# Substitutions in an antibody Fv against a Treponema DUF4160 protein

Target, a DUF4160 domain-containing protein from Treponema: MPELKRFDGIVIYLMFNDIKHHNKPHVHVFYGEFRASVAIDGTILAGEMPAKQLKSVQNWLKRNEEKAYAAWNLAVQNKHFDKIDS

Starting Fv, numbered sequentially along each chain: VH: QVQLVQSGAEVKKPGASVKVSCKASGYTFIDYTIHWVRQAPGQGLEWMGYISPIDGSTKYAQNFQDRVTMTRDTSISTAYMELSRLRSDDTAVYYCARNDYDLYKAAFAYWGQGTTVTVSS VL: DIVMSQSPSSLSASVGDRVTITCKSSQSIYDAVFEMDALAWYQQKPGKSPKLLIYWVSNLESGVPDRFSGSGSGTDFTLTISSLQPEDFATYYCQQYLKGTTFGQGTKLEIK

Folding the sequences together gives this model.
């Protein structure tokens, strides 16, 4: 599973050959037993996440919006993308 | 090289408590939830609950909620399950287990060796 | 809670047989994040920890022989062993992991 970023027990990742049919550009997020699909604009598309960790993810996406869109576009085309260090 | 190594067998009297440990190695302990599952002799697998090591948050199965406490010590990568007010039907093998979300495996790919707890009068 | 019901409870078979074990959930176990049914199968031999065989209905765990396969959707799921080997005599459990987790009661597979 291609990891985009990991911090504070949160893992943000993308899926190659996105098996979802269509959709708003998004990332997948783990925290413990919580998992969610979060749009790059911060909207929860599926699953759930504790409020504190969801806010951290949303803030991270806002800071890295351009890089997150670029990585998502590569991932849906099954192309290599780099982790986001910022 | 993920390993979950549990504490040794215990013999207890009814009314006592037992605390089983699960020491993790080969991965970053705080990144993955530890689940506890038990199995009475000749019976199936029964989920007891989990602990998230990053913040110590827990979820317990309803039938254990008033008797089980799950804790962890992140400095030694160890999770604990304590079951109080033991009854003879708490005699079982107790397992810790971890999933593997890194490979899309949300099921339990890694199990401890089990700890036999015998409760007898 | 989501109840997982296995059938049969026990089964006698010979080496080389094709065997089928079924598992039925009391409600949908579809995971909207992964877009898959949250269903796993385990093998357990006496005195040993359970061993993960299959996850997400049909994905074989690494090192599991390809004579094992999983299928199903909705609430009805199946584990199949296409040609039974001596080392396959064990107890098999299904598991849902959508809402907490629950196991089926087990299916004991014995040599005939």
């Amino acid at each position: 599973m291609p990891e985009l970023k990991r911090f504070d027990g949160i893992v943000i990742y993308l899926m190659f050959n996105d098996i979802k049919h269509h959709n708003k550009p998004h990332v997948h997020v783990f925290y413990g037993e919580f998992r969610a699909s979060v749009a790059i604009d911060g909207t929860i598309l599926a699953g759930e996440m504790p409020a504190k960790q969801l806010k951290s993810v949303q803030n991270w996406l806002k800071r890295n919006e351009e890089k997150a869109y670029a990585a998502w576009n590569l991932a849906v085309q099954n192309k290599h993308f780099d982790k986001i260090d910022s | 090289q993920v390993q979950l190594v549990q504490s040794g067998a215990e013999v207890k009297k009814p009314g006592a408590s037992v605390k089983v440990s699960c020491k993790a190695s080969g991965y970053t302990f705080i990144d993955y939830t530890i689940h506890w599952v038990r199995q009475a002799p000749g019976q199936g697998l029964e989920w007891m609950g989990y602990i998230s090591p990053i913040d110590g948050s827990t979820k317990y199965a309803q039938n254990f909620q008033d008797r089980v406490t799950m804790t962890r010590d992140t400095s030694i990568s160890t999770a604990y399950m304590e079951l109080s007010r033991l009854r003879s039907d708490d005699t079982a093998v107790y397992y810790c287990a971890r999933n593997d979300y890194d490979l899309y495996k949300a099921a339990f790919a890694y199990w401890g060796q089990g700890t036999t707890v015998t409760v007898s009068s | 809670d989501i109840v997982m019901s296995q059938s049969p409870s026990s089964l006698s078979a010979s080496v080389g047989d094709r065997v089928t074990i079924t598992c039925k959930s009391s409600q949908s176990i579809y995971d909207a994040v992964f877009e898959m049914d949250a269903l796993a199968w385990y093998q357990q031999k006496p005195g040993k920890s359970p061993k993960l065989l299959i996850y997400w209905v049909s994905n074989l765990e690494s090192g599991v022989p390809d004579r094992f396969s999983g299928s199903g959707s909705g609430t009805d799921f199946t584990l199949t062993i296409s040609s039974l080997q001596p080392e396959d005599f064990a107890t098999y459990y299904c598991q849902q992991y959508l809402k907490g987790t629950t196991f089926g009661q087990g299916t004991k597979l014995e040599i005939k």

All structures and binding outcomes here come from computation, and none has been measured.

## VH Tyr104Trp and VL Val33Tyr

Problem: VH Tyr104 in CDR-H3 rests against target Tyr13 and Met15, and VL Val33 in CDR-L1 against target Arg35, Ala36 and Ala46. What happens when both grow?

Solution: Predicted affinity decreases, and the starting design remains the reference. No reliable complex emerges, so crowding by either larger ring is only a possible explanation.

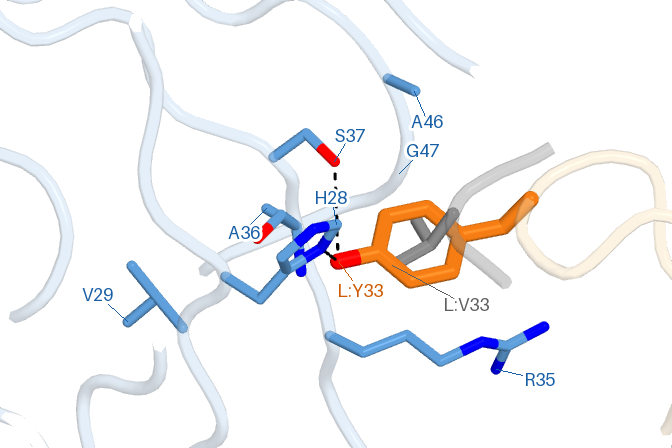
VL Val33Tyr near target Arg35, Ala36 and Ala46, with the old side chain gray, the new one orange and target residues blue. Throughout, dashed lines are the polar contacts of just the one model drawn; the text goes by what most predictions agree on, which may be fewer bonds.

## VH Tyr32Glu and Tyr101Phe

Problem: VH Tyr32 in CDR-H1 grazes target Arg6, while VH Tyr101 in CDR-H3 contacts target Phe30. What if the first becomes acidic and the second loses its hydroxyl?

Solution: Predicted affinity holds steady, and the reference stays. VH Phe101 adds target Met1, Val11 and Tyr13 to its contacts, but VH Glu32 finds no lasting partner. The wider packing brings no evident net gain.

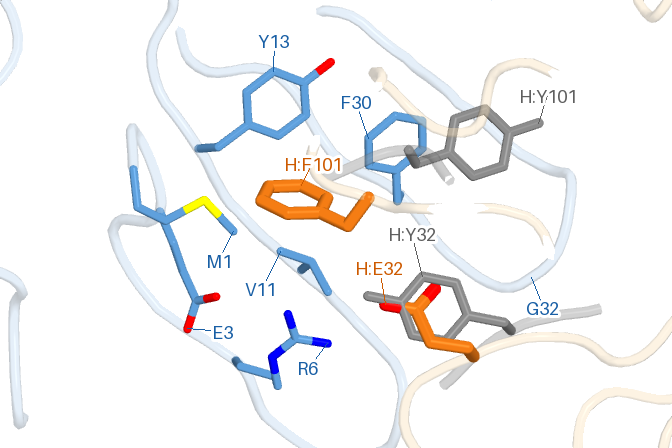
VH Tyr32Glu and Tyr101Phe with target Met1, Arg6, Val11, Tyr13 and Phe30.

## VH Tyr101Asp and Tyr104Phe

Problem: VH Tyr101 meets target Phe30, and VH Tyr104 meets target Tyr13 and Met15. How do aspartate and phenylalanine compare?

Solution: The pair is predicted to be harmless, but is not kept. VH Asp101 disengages and VH Phe104 retains target Met15. VH Leu103 now covers target Phe30, perhaps compensating for the lost ring.

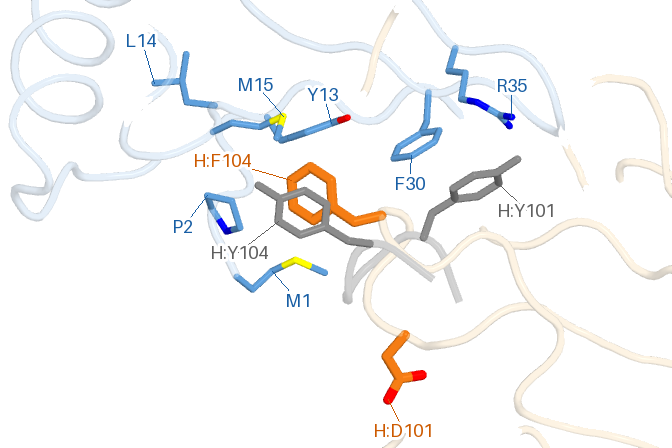
VH Tyr101Asp and Tyr104Phe with target Tyr13, Met15 and Phe30.

## VH Ile54Arg

Problem: VH Ile54 in CDR-H2 lies against target Asp8, Gly9 and Tyr31. What does a long, positive side chain do here?

Solution: Predicted affinity is similar, so the reference stands. VH Arg54 hydrogen-bonds to the backbone of target Asp8, but VH Asp31 loses its salt bridge to target Arg6. These changes may cancel.

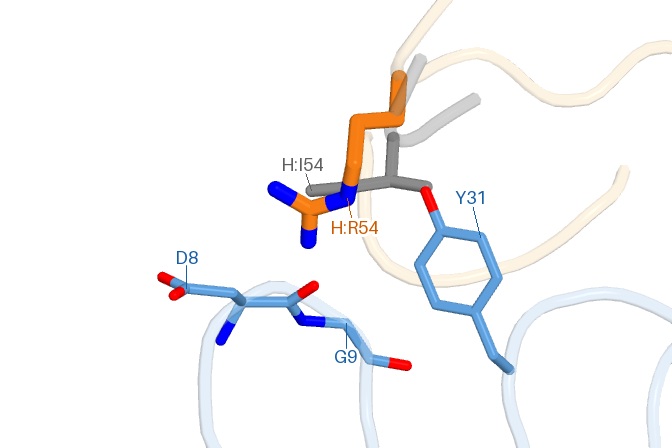
VH Ile54Arg with target Asp8, Gly9 and Tyr31.

## VH Thr33Tyr and Tyr101Lys

Problem: VH Thr33 in CDR-H1 touches target Glu33, and VH Tyr101 touches target Phe30. What follows from substituting tyrosine and lysine?

Solution: This variant is expected to be a weaker binder and is dropped. Its placement is uncertain. Since VH position 101 tolerates other substitutions, crowding at VH position 33 is plausible, although the lysine could also be responsible.

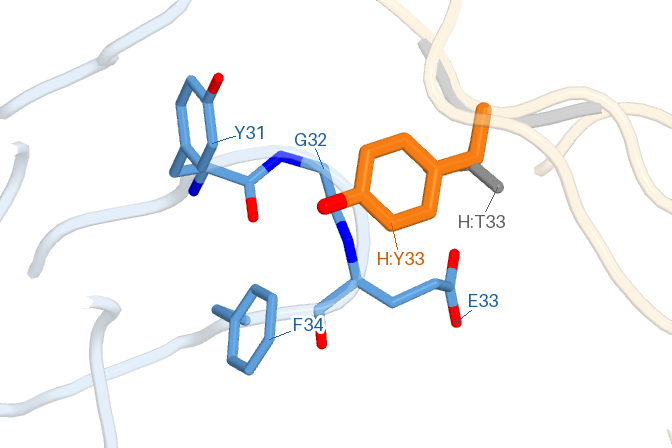
VH Thr33Tyr, overlaid on the reference pose, near target Tyr31, Gly32 and Glu33.

## VH Tyr101Glu

Problem: What if glutamate alone replaces VH Tyr101, the ring against target Phe30?

Solution: The substitution is predicted to be harmless, leaving the reference in place. VH Glu101 makes no persistent contact, while VH Leu103 settles against target Val11 and Phe30, apparently taking over the hydrophobic role.

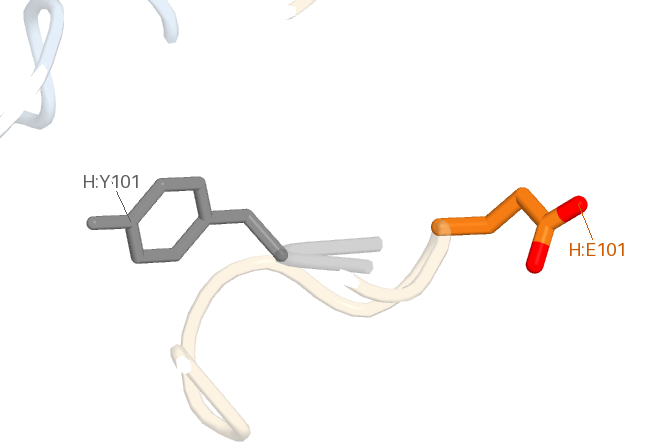
VH Tyr101Glu, with the reference binder overlaid on the variant's pose.

## VH Ser52Asn

Problem: VH Ser52 in CDR-H2 only brushes target Gly32. How does a longer polar side chain fare?

Solution: Predicted affinity increases, and this variant becomes the reference. VH Asn52 lightly touches target Tyr31 and Gly32. Its amide may fit this edge better, but such faint contacts do not explain the gain.

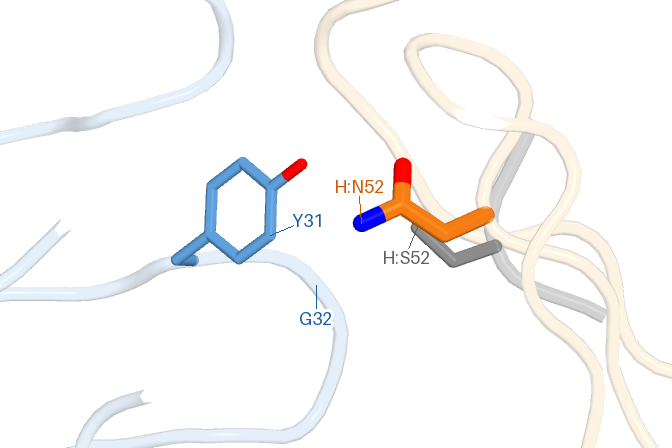
VH Ser52Asn with target Tyr31 and Gly32.

## VL Asp31Ala and Leu98Tyr

Problem: VL Asp31 in CDR-L1 forms a salt bridge with target Arg35, which VL Leu98 in CDR-L3 skims. What do alanine and tyrosine change?

Solution: Predicted affinity is much lower, and the pair is dropped. The complex cannot be modelled reliably. Losing the charge pair is a likely cause, though this variant does not separate the substitutions.

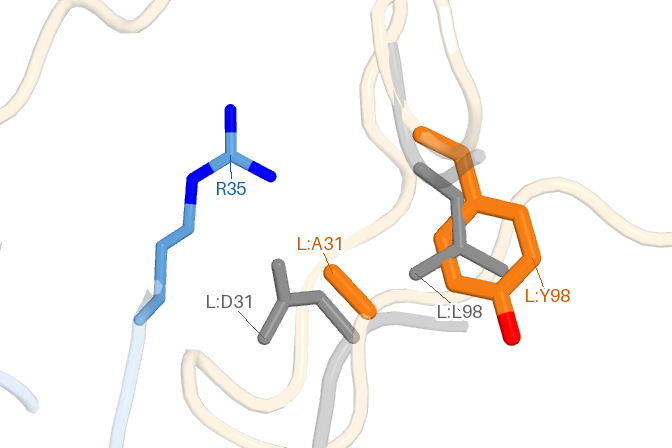
VL Asp31Ala and Leu98Tyr with target Arg35.

## VH Asp31Glu and VL Phe34Met

Problem: VH Asp31 in CDR-H1 pairs with target Arg6, and VL Phe34 in CDR-L1 leans on target Phe30 and Arg35. What happens with more flexible side chains?

Solution: Predicted affinity hardly moves, and neither is kept. VH Glu31 preserves the salt bridge and VL Met34 still reaches target Phe30, which may suffice even though VL Tyr97 loses its backbone hydrogen bond to target Arg35.

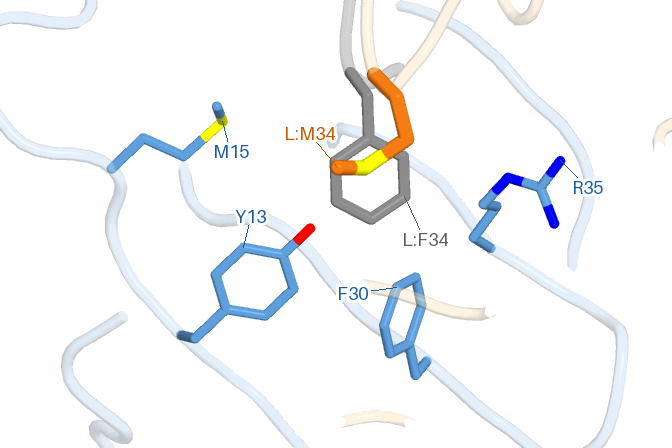
VL Phe34Met with target Tyr13, Met15, Phe30 and Arg35.

## VH Tyr50His

Problem: VH Tyr50 in CDR-H2 presses against target Glu33. How does a smaller, more polar ring compare?

Solution: Histidine is expected to reduce affinity sharply, so tyrosine stays. No dependable pose shows why, but the larger ring may be needed to enclose target Glu33.

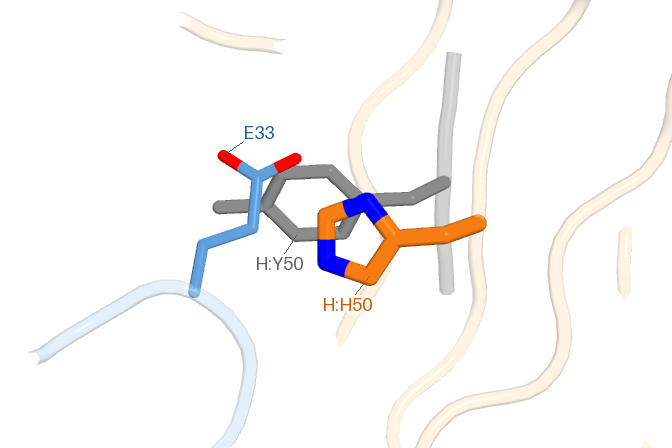
VH Tyr50His with target Glu33.

## VH His35Ser

Problem: VH His35 in CDR-H1 both contacts and hydrogen-bonds to target Glu33. What does serine do in its place?

Solution: This substitution is predicted to be very harmful and is dropped. The binding geometry is unresolved, but serine is probably too short to reach the carboxylate.

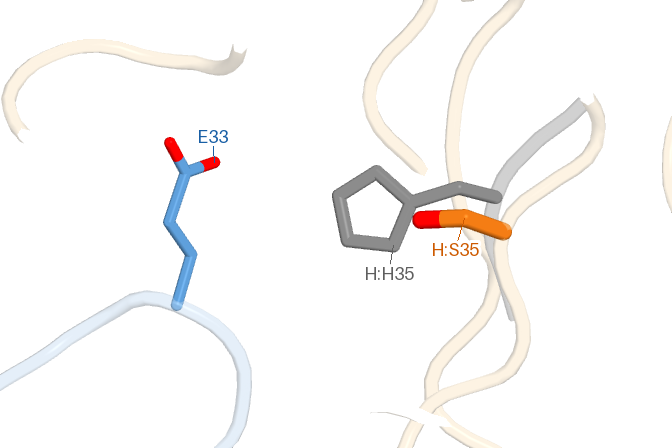
VH His35Ser with target Glu33.

## VH Asp55Leu and Tyr104Phe

Problem: VH Asp55 in CDR-H2 hydrogen-bonds to target Tyr31, and VH Tyr104 now touches target Pro2 and Tyr13. What if both lose their polar groups?

Solution: The variant is expected to be a far weaker binder, has no trustworthy pose and is dropped. VH Tyr104Phe is tolerated in another pairing, so suspicion falls on leucine, whose side chain cannot hydrogen-bond, though its effect is not isolated.

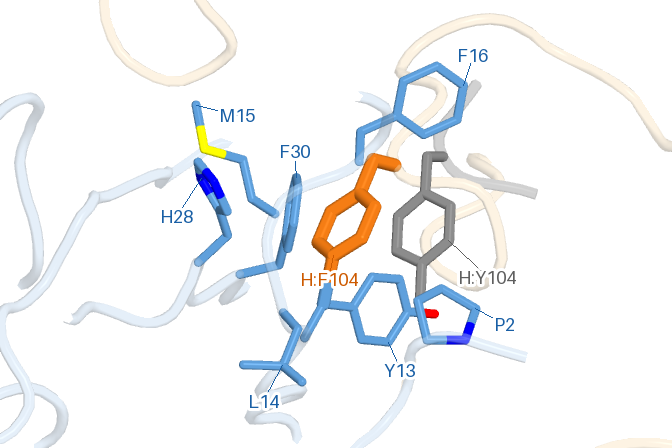
VH Tyr104Phe with target Pro2, Tyr13 and Met15.

## VH Tyr32Glu and Tyr101Phe alongside Asn52

Problem: In the current reference, VH Tyr32 hydrogen-bonds to target Arg6, while VH Tyr101 touches target Phe30 and bonds to the target's Gly32 backbone. How does this pair of substitutions fare here?

Solution: Predicted affinity is again about level, and the reference stays. Those hydrogen bonds vanish, as does the salt bridge from VH Asp102 to target Arg6. Packing of VH Phe101 against target Met1, Val11 and Phe30 may compensate.

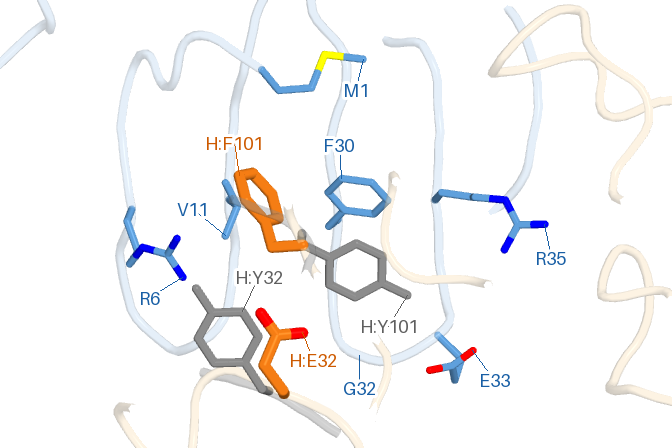
VH Tyr32Glu and Tyr101Phe with target Arg6, Val11, Phe30 and Gly32.

## VH Tyr101Glu and Ala106Met

Problem: VH Tyr101 engages target Phe30 and Gly32, while VH Ala106 in CDR-H3 scarcely reaches target Arg35. What do glutamate and methionine do together?

Solution: The pair is predicted to be helpful, and both enter the reference. VH Met106 lies against target Phe30 and Arg35, VH Leu103 covers target Val11 and Phe30, and VL Leu98 gains a backbone hydrogen bond to target Arg35. VH Tyr101Glu alone is neutral in the starting design, suggesting that methionine helps by filling space alanine leaves open.

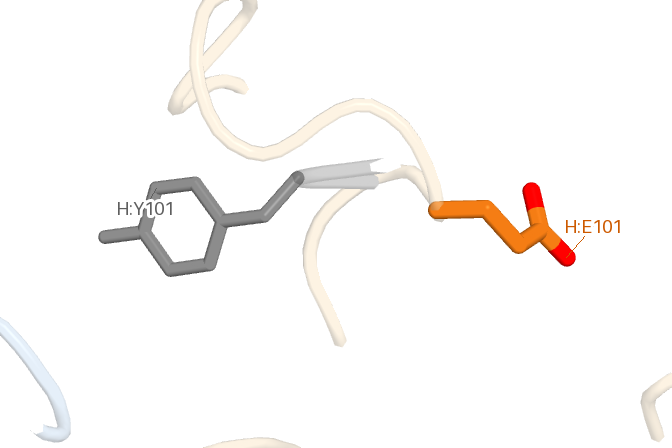
VH Tyr101Glu, with the preceding binder overlaid on the variant's pose.

## VH Ile54Arg and VL Phe34Met

Problem: VH Ile54 contacts target Asp8 and Tyr31, and VL Phe34 contacts target Phe30 and Arg35. What happens when arginine and methionine are combined here?

Solution: Predicted affinity is higher, and both are carried forward. VH Arg54 bonds to the target's Asp8 backbone, and VL Met34 touches target Met1 and Phe30. VH Asn52 replaces VH Asp55 in bonding to target Tyr31, while target Arg6 trades its VH Asp31 salt bridge for a hydrogen bond with VH Tyr32. Earlier variants containing either substitution are neutral, so the gain probably depends on context.

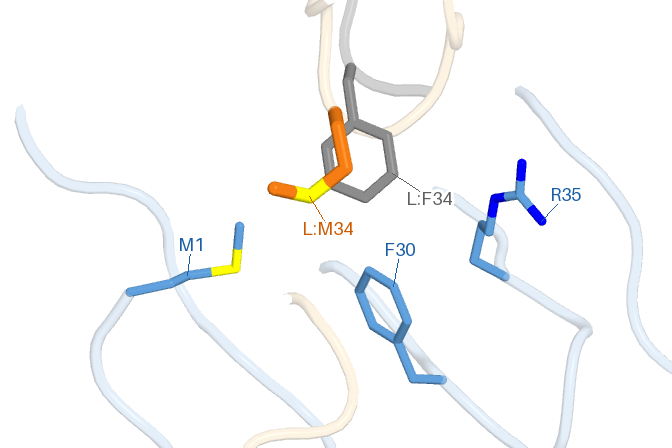
VL Phe34Met with target Met1, Phe30 and Arg35.

## VL Leu98Tyr

Problem: VL Leu98 makes a backbone hydrogen bond to target Arg35. What does tyrosine alone change?

Solution: Predicted affinity is essentially unchanged, and leucine stays. The bond persists, presumably because it needs no particular side chain. This points to VL Asp31Ala as the harmful member of the earlier pair, although the reference differs.

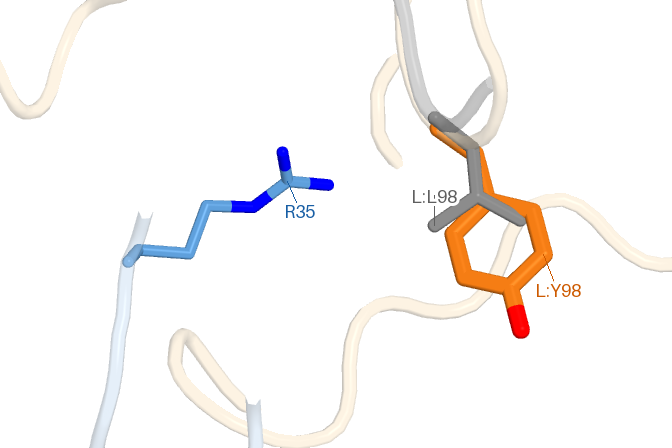
VL Leu98Tyr with target Arg35.

## The resulting design

The best design carries VH Ser52Asn, Ile54Arg, Tyr101Glu and Ala106Met with VL Phe34Met, and is expected to be a far stronger binder than the start.

Its sequence: VH: QVQLVQSGAEVKKPGASVKVSCKASGYTFIDYTIHWVRQAPGQGLEWMGYINPRDGSTKYAQNFQDRVTMTRDTSISTAYMELSRLRSDDTAVYYCARNDEDLYKMAFAYWGQGTTVTVSS VL: DIVMSQSPSSLSASVGDRVTITCKSSQSIYDAVMEMDALAWYQQKPGKSPKLLIYWVSNLESGVPDRFSGSGSGTDFTLTISSLQPEDFATYYCQQYLKGTTFGQGTKLEIK

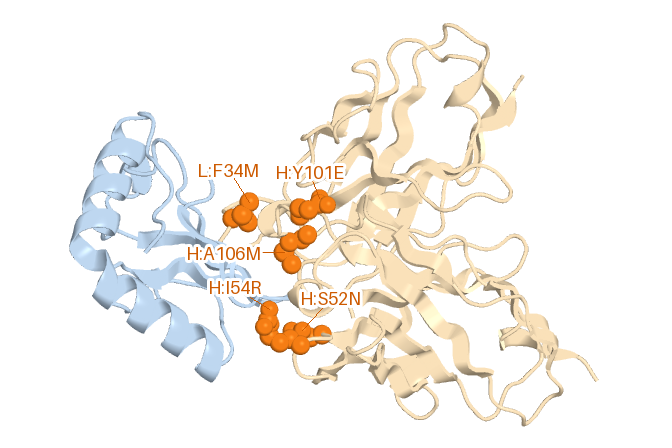
The final complex, with the target pale blue, the binder pale orange and substituted side chains as orange spheres.

## What this target wants from a binder

Around target Glu33, the predictions favor a hydrogen-bonding histidine at VH 35, tyrosine at VH 50 and probably a small residue at VH 33. Target Arg35 appears to want an acidic partner at VL 31, with a compact hydrophobic neighbor at VL 33.

Over target Phe30, they favor hydrophobic packing from VH Leu103, Tyr104 and Met106 and VL Met34. Near target Asp8 and Tyr31, they favor the hydrogen-bonding VH Asn52 and Arg54. VH 101 accepts aromatic or acidic residues, and VL 98 accepts leucine or tyrosine.

The predictions argue most directly against VH His35Ser and Tyr50His. On the less certain evidence of paired substitutions, they also discourage removing the acid at VL 31 or VH 55, and adding bulk at VH 33, VH 104 or VL 33.